# A helical minibinder against a mite ubiquinone-pathway enzyme

A lone tryptophan is the only aromatic residue at this site on mitochondrial 5-demethoxyubiquinone hydroxylase from Acariformes mites. Around it lies a largely helical surface of glycines and aliphatic side chains, with lysines at one end.

Target sequence: MAGYLGRFRHRMYDRIIRVDHAGELGADRIYFGQMLALRSRYPEKAAIIQKMWDQEKVHLNKFEYYAAKHRARKSMLLPIWQAGAFGLGFVPALLGPNAAMAVTEAVEKVIVQHYDSQLRELMADDPVKNEEMIKTISQFRDEEQHHHDCALEHDAKKAPGYQLLSVAVENICKVAVKVAEKI

Starting binder, 63 residues: DDEDKKLLRELLKAFKKVVRVVAKALRKMSGGNDSEEVKEALKAMEKWLETIEKLIEKVLASQ

Predicted starting complex, target first:
Amino acid sequence: MAGYLGRFRHRMYDRIIRVDHAGELGADRIYFGQMLALRSRYPEKAAIIQKMWDQEKVHLNKFEYYAAKHRARKSMLLPIWQAGAFGLGFVPALLGPNAAMAVTEAVEKVIVQHYDSQLRELMADDPVKNEEMIKTISQFRDEEQHHHDCALEHDAKKAPGYQLLSVAVENICKVAVKVAEKI
Amino acid sequence: DDEDKKLLRELLKAFKKVVRVVAKALRKMSGGNDSEEVKEALKAMEKWLETIEKLIEKVLASQ
Repeated sequence: MAGYLGRFRHRMYDRIIRVDHAGELGADRIYFGQMLALRSRYPEKAAIIQKMWDQEKVHLNKFEYYAAKHRARKSMLLPIWQAGAFGLGFVPALLGPNAAMAVTEAVEKVIVQHYDSQLRELMADDPVKNEEMIKTISQFRDEEQHHHDCALEHDAKKAPGYQLLSVAVENICKVAVKVAEKI
Repeated sequence: DDEDKKLLRELLKAFKKVVRVVAKALRKMSGGNDSEEVKEALKAMEKWLETIEKLIEKVLASQ
């Protein structure tokens, strides 16, 4: 039983770390794409994006550390995540900074929901054994919630085509999570 | 395998959806005029989708 639970928990950590690493790499590339589209014409919005991007770099580094510590397999699709996430940041931002904020809002909404799901899983398994991972994901979840709220404060809902853009971005994030859990 | 192929097709469809939404909004903002800036943006979006499609095909071929 102890060996079975140890292998079960390792597989759970492998999946969690693979998805969260891919997600944080995606967030990093999204903010990079937004910065490229907006920095020259919208330096004030770029400064807001830079602050969020700095936090995502910390998140990414943490899951790089966890991947090594727990011998977790990173996604096989990292080139796809990088190219796709860059375009997800850059392409909507061509509509202006409000569309960039709408993308951030939609992405962070899905990420917060995903982190909440992982926290429920870790708590249901063993809150004592999983204490470190729970603390990390809880902190990152709260920071992503703040990014979500910041995007709303900075006119995400004024984006051209906001409703359709938000639904499309949420859908791609949900599909990407499913893909990263497996591949 | 077949499930992986299905998931990757879903991913590509999701990327295509984002481009369609942005392209529609971009044309609306420009009043239906395809200025040089609009044409270049639409070209960049198509190149982006082609890149993603090629990367997905590369992954599928390595199976």

Nothing was measured in a lab: every structure and outcome here is a computer prediction. The binder laid two helices across the site, with its Leu11 against that tryptophan, the target's Trp81. Each step made substitutions in the binder and was compared with the reference, the best design up to that point.

## Around the second helix

Step 1 changed glutamate 10 to phenylalanine, alanine 14 to leucine and tryptophan 48 to phenylalanine. Predicted affinity was far lower, and the binder had no reliable placement. In the reference, Glu10 touched the target's Val175 and Ala14 its Ile172, while Trp48 covered its Gly84, Gly87 and Val91 and hydrogen-bonded to its Ala83 backbone. Phenylalanine cannot make that bond, although any of the three substitutions could have contributed.

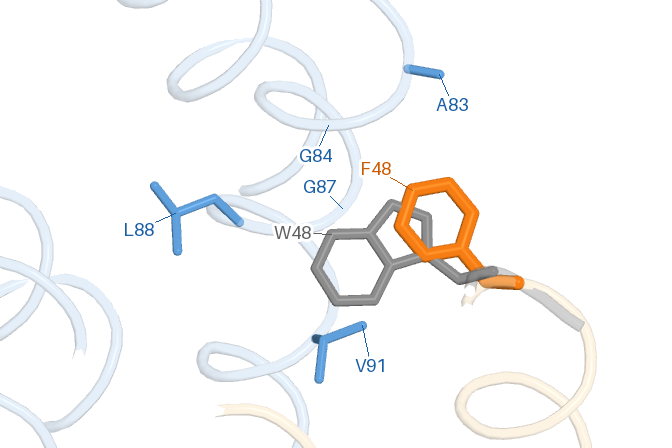
Tryptophan 48 to phenylalanine, overlaid on the earlier pose near Ala83, Gly84 and Gly87, with the old side chain gray, the new one orange and target residues blue. Here and below, any dashes link polar atoms that lie close in one sampled model; only those that persist from model to model count as bonds in the text.

Step 2 changed only tryptophan 48 to aspartate, which was expected to reduce affinity sharply. No dependable pose emerged. Glycines leave a helix surface open to a broad ring, and a short, charged side chain presumably could neither cover this patch nor donate the hydrogen bond.

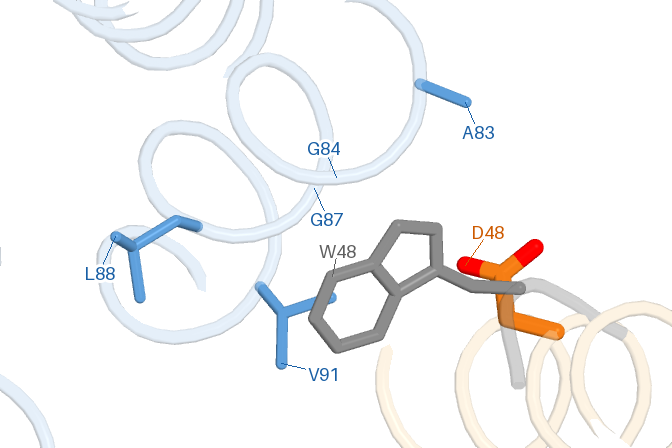
Tryptophan 48 to aspartate, overlaid on the earlier pose beside the target's Ala83, Gly84, Gly87 and Val91.

With alanine 44 to tyrosine in step 3, predicted affinity was higher, and this design became the reference. Neither residue touched the target consistently, so the contacts do not explain the gain.

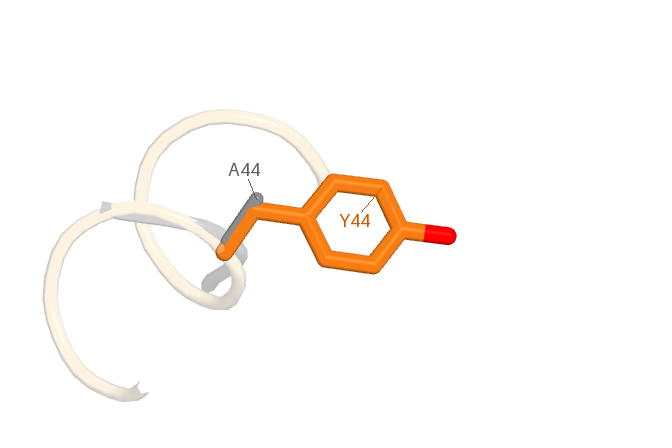
Alanine 44 to tyrosine, with no target residue close enough to draw.

## Along the first helix

Step 4, leucine 7 to glutamate, left predicted affinity much lower. Leu7 had rested against the target's Lys178. An acid might seem a natural partner for lysine, but this variant could not be placed reliably. Losing a nonpolar contact may have cost more than the charge offered in this setting.

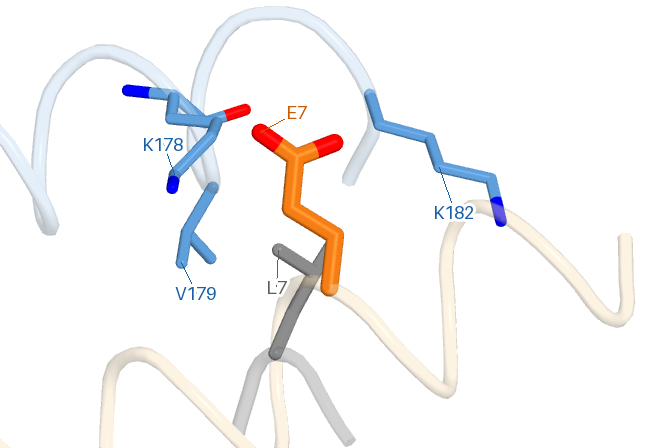
Leucine 7 to glutamate, overlaid on the earlier pose near the target's Lys178, Val179 and Lys182.

Step 5 combined leucine 8 to alanine, phenylalanine 15 to leucine and alanine 25 to proline. Together they were expected to reduce affinity greatly, and the pose became uncertain. The original residues had met the target at Ile183, at Gly84 and Ile172, and at Leu95 and Pro160, respectively. Two side chains shrank and proline tends to disrupt helices, so several causes were plausible.

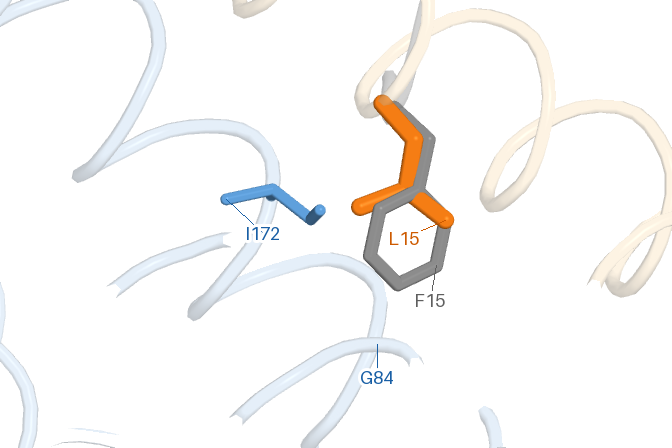
Phenylalanine 15 to leucine beside the target's Gly84 and Ile172.

Changing leucine 11 to tyrosine in step 6 gave far lower predicted affinity. Leu11 had fitted against the target's Trp81 and Val175, whereas the variant had no trustworthy pose. A rigid ring with a polar tip was probably the wrong shape for that space.

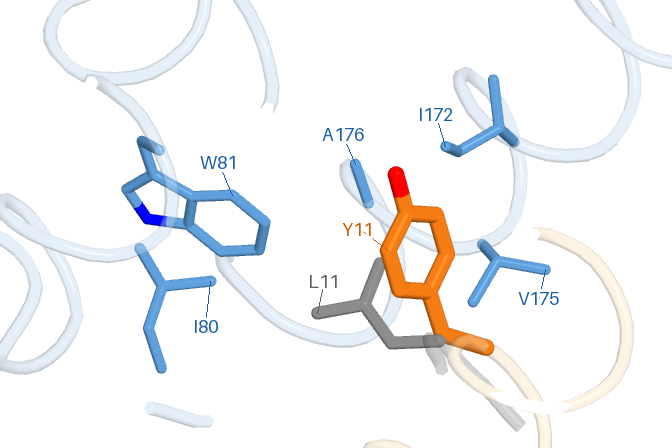
Leucine 11 to tyrosine, overlaid on the earlier pose among the target's Trp81, Ile172 and Val175.

In step 7, valine 21 to leucine was expected to reduce affinity steeply, and the model could not settle on a pose. Val21 had contacted the target's Leu164 and Leu165. Both side chains are hydrophobic, but valine branches nearer the backbone, which suggested that shape mattered here.

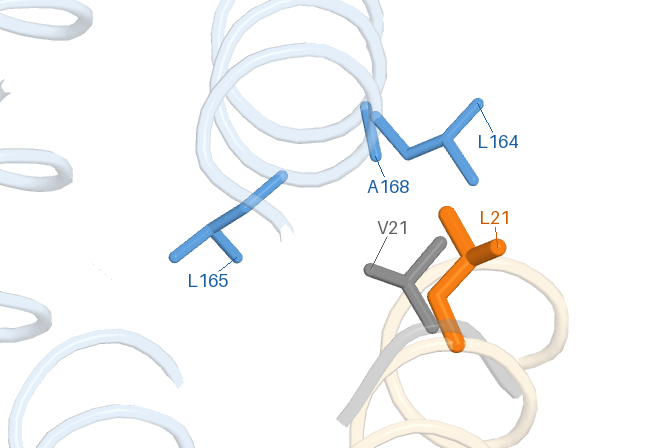
Valine 21 to leucine, overlaid on the earlier pose near the target's Leu164, Leu165 and Ala168.

## From Ile172 to the target's Pro160 loop

Step 8 brought together alanine 14 to leucine, alanine 25 to glutamate and valine 59 to alanine. Predicted affinity was far higher, making this the new reference. Leu14 kept the target's Ile172 and reached Asn171, while Glu25 added Gly161 to Leu95 and Pro160. Ala59 only grazed the target's Leu77, which valine had contacted, and Ile80.

Elsewhere, the binder's Leu7 gained Val175 and Val179 and its Leu11 gained Ile172. Its Leu8 left Ile183, its Val18 left Ala168, and its Glu10 lost a salt bridge to Lys178. Longer side chains at 14 and 25 may have improved the fit, but none of the substitutions was isolated.

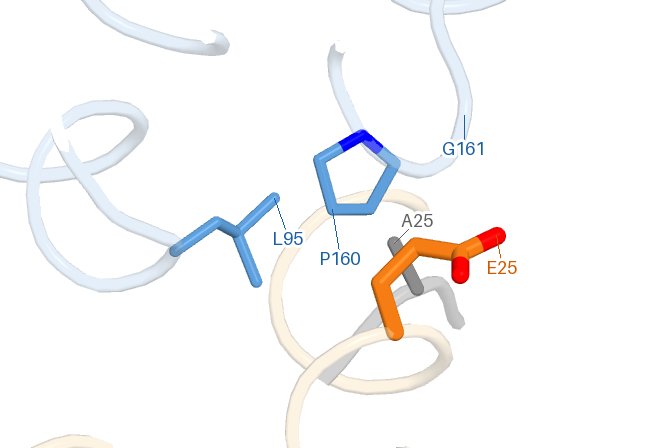
Alanine 25 to glutamate beside the target's Leu95, Pro160 and Gly161.

Step 9 changed lysine 17 to leucine, valine 21 to isoleucine and leucine 60 to isoleucine. The set was expected to enhance affinity and was carried forward as the reference. Leu17 touched the target's Ala168, as lysine had, and position 60 made no lasting contact. Ile21 reached both Leu164 and Leu165, where valine had by then held only Leu164. The binder's Met45 also gained Leu94, while its Val18 lost Leu88. Isoleucine keeps valine's early branch, which may explain why it fitted where leucine had not, though credit belongs to the group.

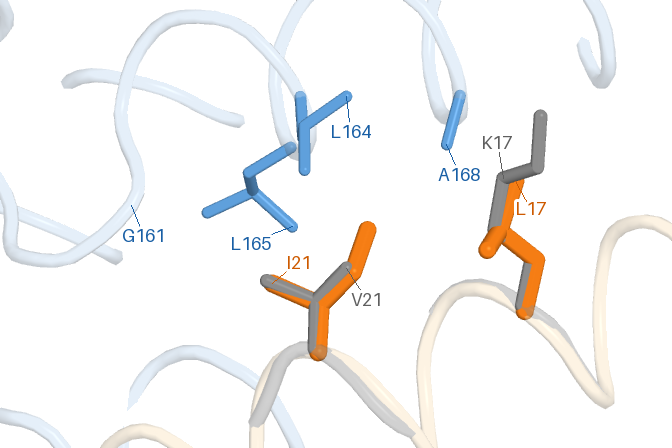
Valine 21 to isoleucine and lysine 17 to leucine near the target's Leu164, Leu165 and Ala168.

## The contacts around Val175 and Gly84

Step 10 tried leucine 7 to glutamate on this newer reference, and predicted affinity was again much lower. Leu7 now lay against the target's Val175 and Val179, a nonpolar surface that presumably offered little to a carboxylate. No reliable pose was found.

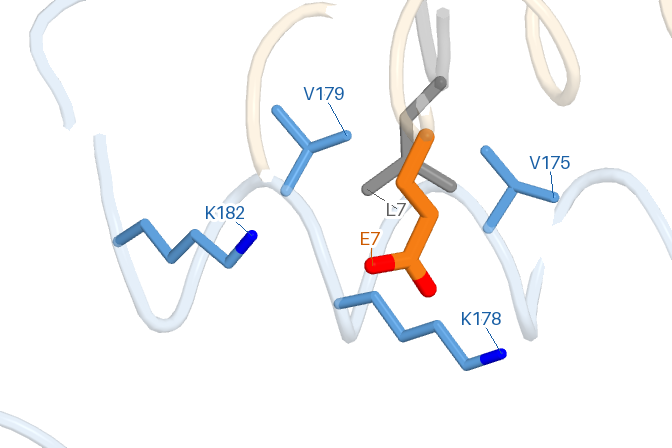
Leucine 7 to glutamate, overlaid on the earlier pose near the target's Val175, Lys178, Val179 and Lys182.

Leucine 11 to isoleucine, leucine 14 to valine and glutamate 25 to lysine made up step 11, which was expected to reduce affinity by a wide margin. Ile11 traded the target's Ile172 for Ala176, Val14 traded Asn171 for Ala168, and Lys25 lost Gly161. The binder's Leu17 and Ile21 also slipped off Ala168 and Leu165, respectively. The fit seemed to loosen along the helix, with no single cause established.

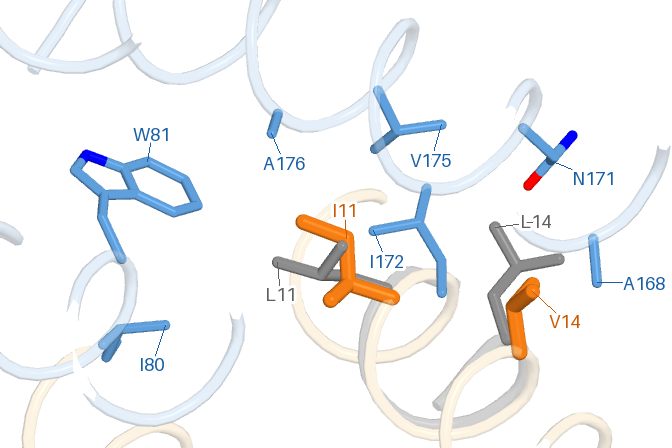
Leucine 11 to isoleucine and leucine 14 to valine near the target's Trp81, Asn171, Ile172 and Val175.

Predicted affinity was about the same after step 12, phenylalanine 15 to tyrosine, so the reference stayed. The ring kept the target's Gly84 and Ile172 and added Leu88. There was apparently room for a hydroxyl, but no clear benefit.

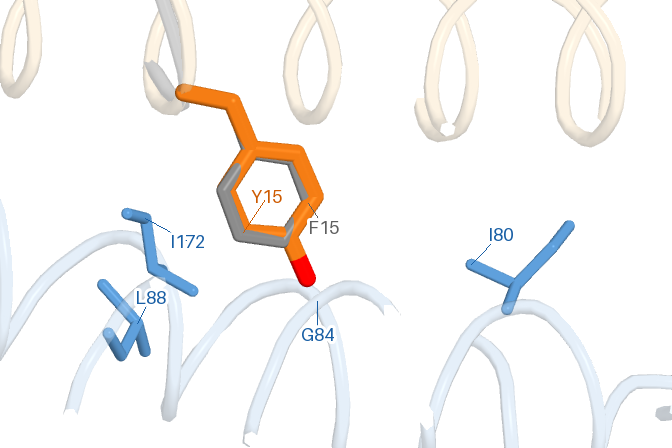
Phenylalanine 15 to tyrosine beside the target's Gly84, Leu88 and Ile172.

## Around Leu95

Step 13, methionine 29 to glutamine, left predicted affinity essentially unchanged and was not kept. A nonpolar contact with the target's Leu95 gave way to a hydrogen bond with that residue's backbone, apparently an even trade.

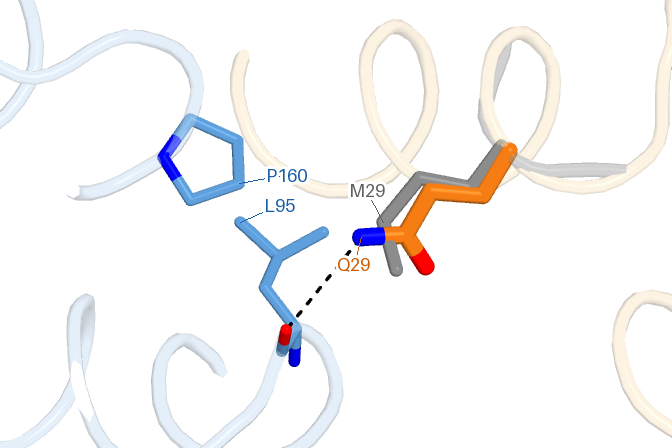
Methionine 29 to glutamine near the target's Leu95 and Pro160.

In step 14, glutamate 25 to glutamine was expected to make little difference to affinity, and the reference held. Gln25 kept the target's Leu95, Pro160 and Gly161, and the binder's Val18 regained Leu88. The negative charge therefore seemed dispensable.

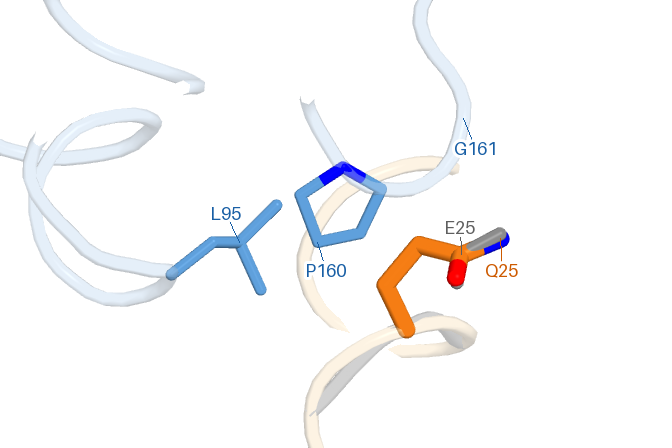
Glutamate 25 to glutamine beside the target's Leu95, Pro160 and Gly161.

## Both ends of the interface

Step 15 combined leucine 7 to glutamate, lysine 24 to valine and methionine 29 to glutamine. Predicted affinity stayed about level, and the reference was retained. This time Glu7 touched the target's Val179 and formed salt bridges with Lys178 and Lys182. Gln29 again bonded to the Leu95 backbone, Val18 regained Leu88, and position 24 had no persistent contact before or after. The salt bridges may have offset the lost leucine, but the contacts do not reveal why glutamate was tolerated only in this company.

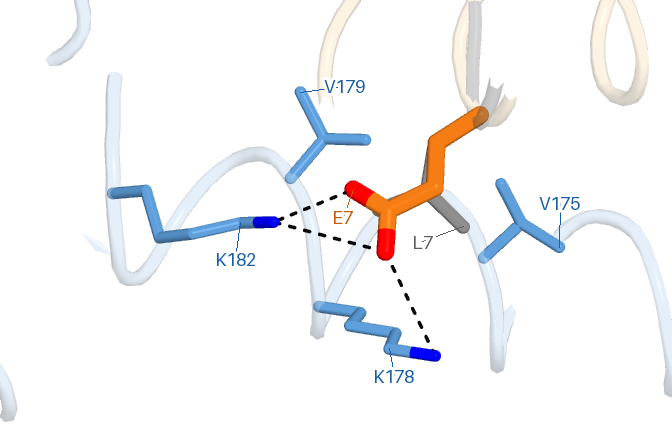
Leucine 7 to glutamate among the target's Val175, Lys178, Val179 and Lys182.

Step 16 changed leucine 17 to lysine, methionine 29 to proline and glutamate 37 to alanine. Predicted affinity was similar, and none was adopted. Lys17 only brushed the target's Ala168, Pro29 gave up Leu95, and Ala37 lost glutamate's faint contact with Arg41. These contacts appeared to be peripheral.

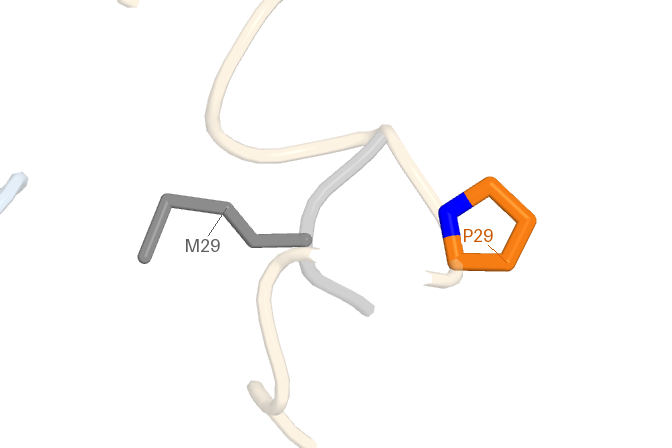
Methionine 29 to proline, with the old binder overlaid on the new pose and no target residue close enough to draw.

With leucine 11 to isoleucine, methionine 29 to valine and glutamate 37 to glutamine in step 17, predicted affinity was lower. Ile11 again exchanged the target's Ile172 for Ala176, while Val29 and Gln37 made no consistent contact. Since losing the contacts at 29 and 37 had just been tolerated, Ile11 was the likeliest cause, though it was never tested alone.

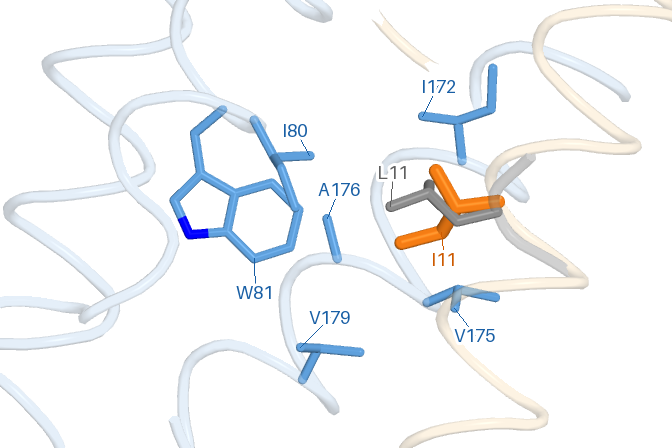
Leucine 11 to isoleucine among the target's Trp81, Ile172, Val175 and Ala176.

## What this target wants

The best design came from step 9. It carried Leu14, Leu17, Ile21, Glu25, Tyr44, Ala59 and Ile60, and had a confidently modelled interface and far higher predicted affinity than the start.

Its sequence: DDEDKKLLRELLKLFKLVVRIVAKELRKMSGGNDSEEVKEALKYMEKWLETIEKLIEKAIASQ

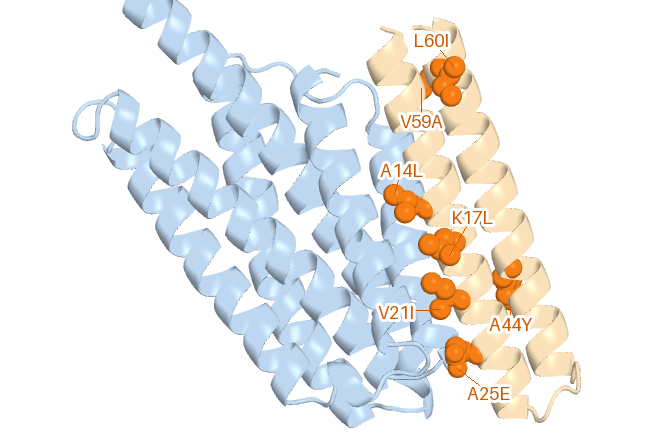
The whole final complex, with the target pale blue, the binder pale orange and side chains that differ from the start as orange spheres.

The predictions favored a closely fitted, mostly nonpolar face. On the binder, that meant tryptophan at 48 over the target's glycines, leucine at 11 against its Trp81, and leucine at 7 against its valines. Position 21 suited isoleucine or valine, and position 15 phenylalanine or tyrosine. Leucine at 14 and glutamate at 25 were favored as part of a group, with glutamine serving about equally at 25. Tyrosine at 44 helped for reasons unseen, while 17, 29 and 37 looked permissive.

The predictions argued against aspartate at 48, tyrosine and probably isoleucine at 11, leucine at 21, and glutamate on its own at 7. Near the target's Trp81 and Leu164, they favored the right shape as well as hydrophobicity.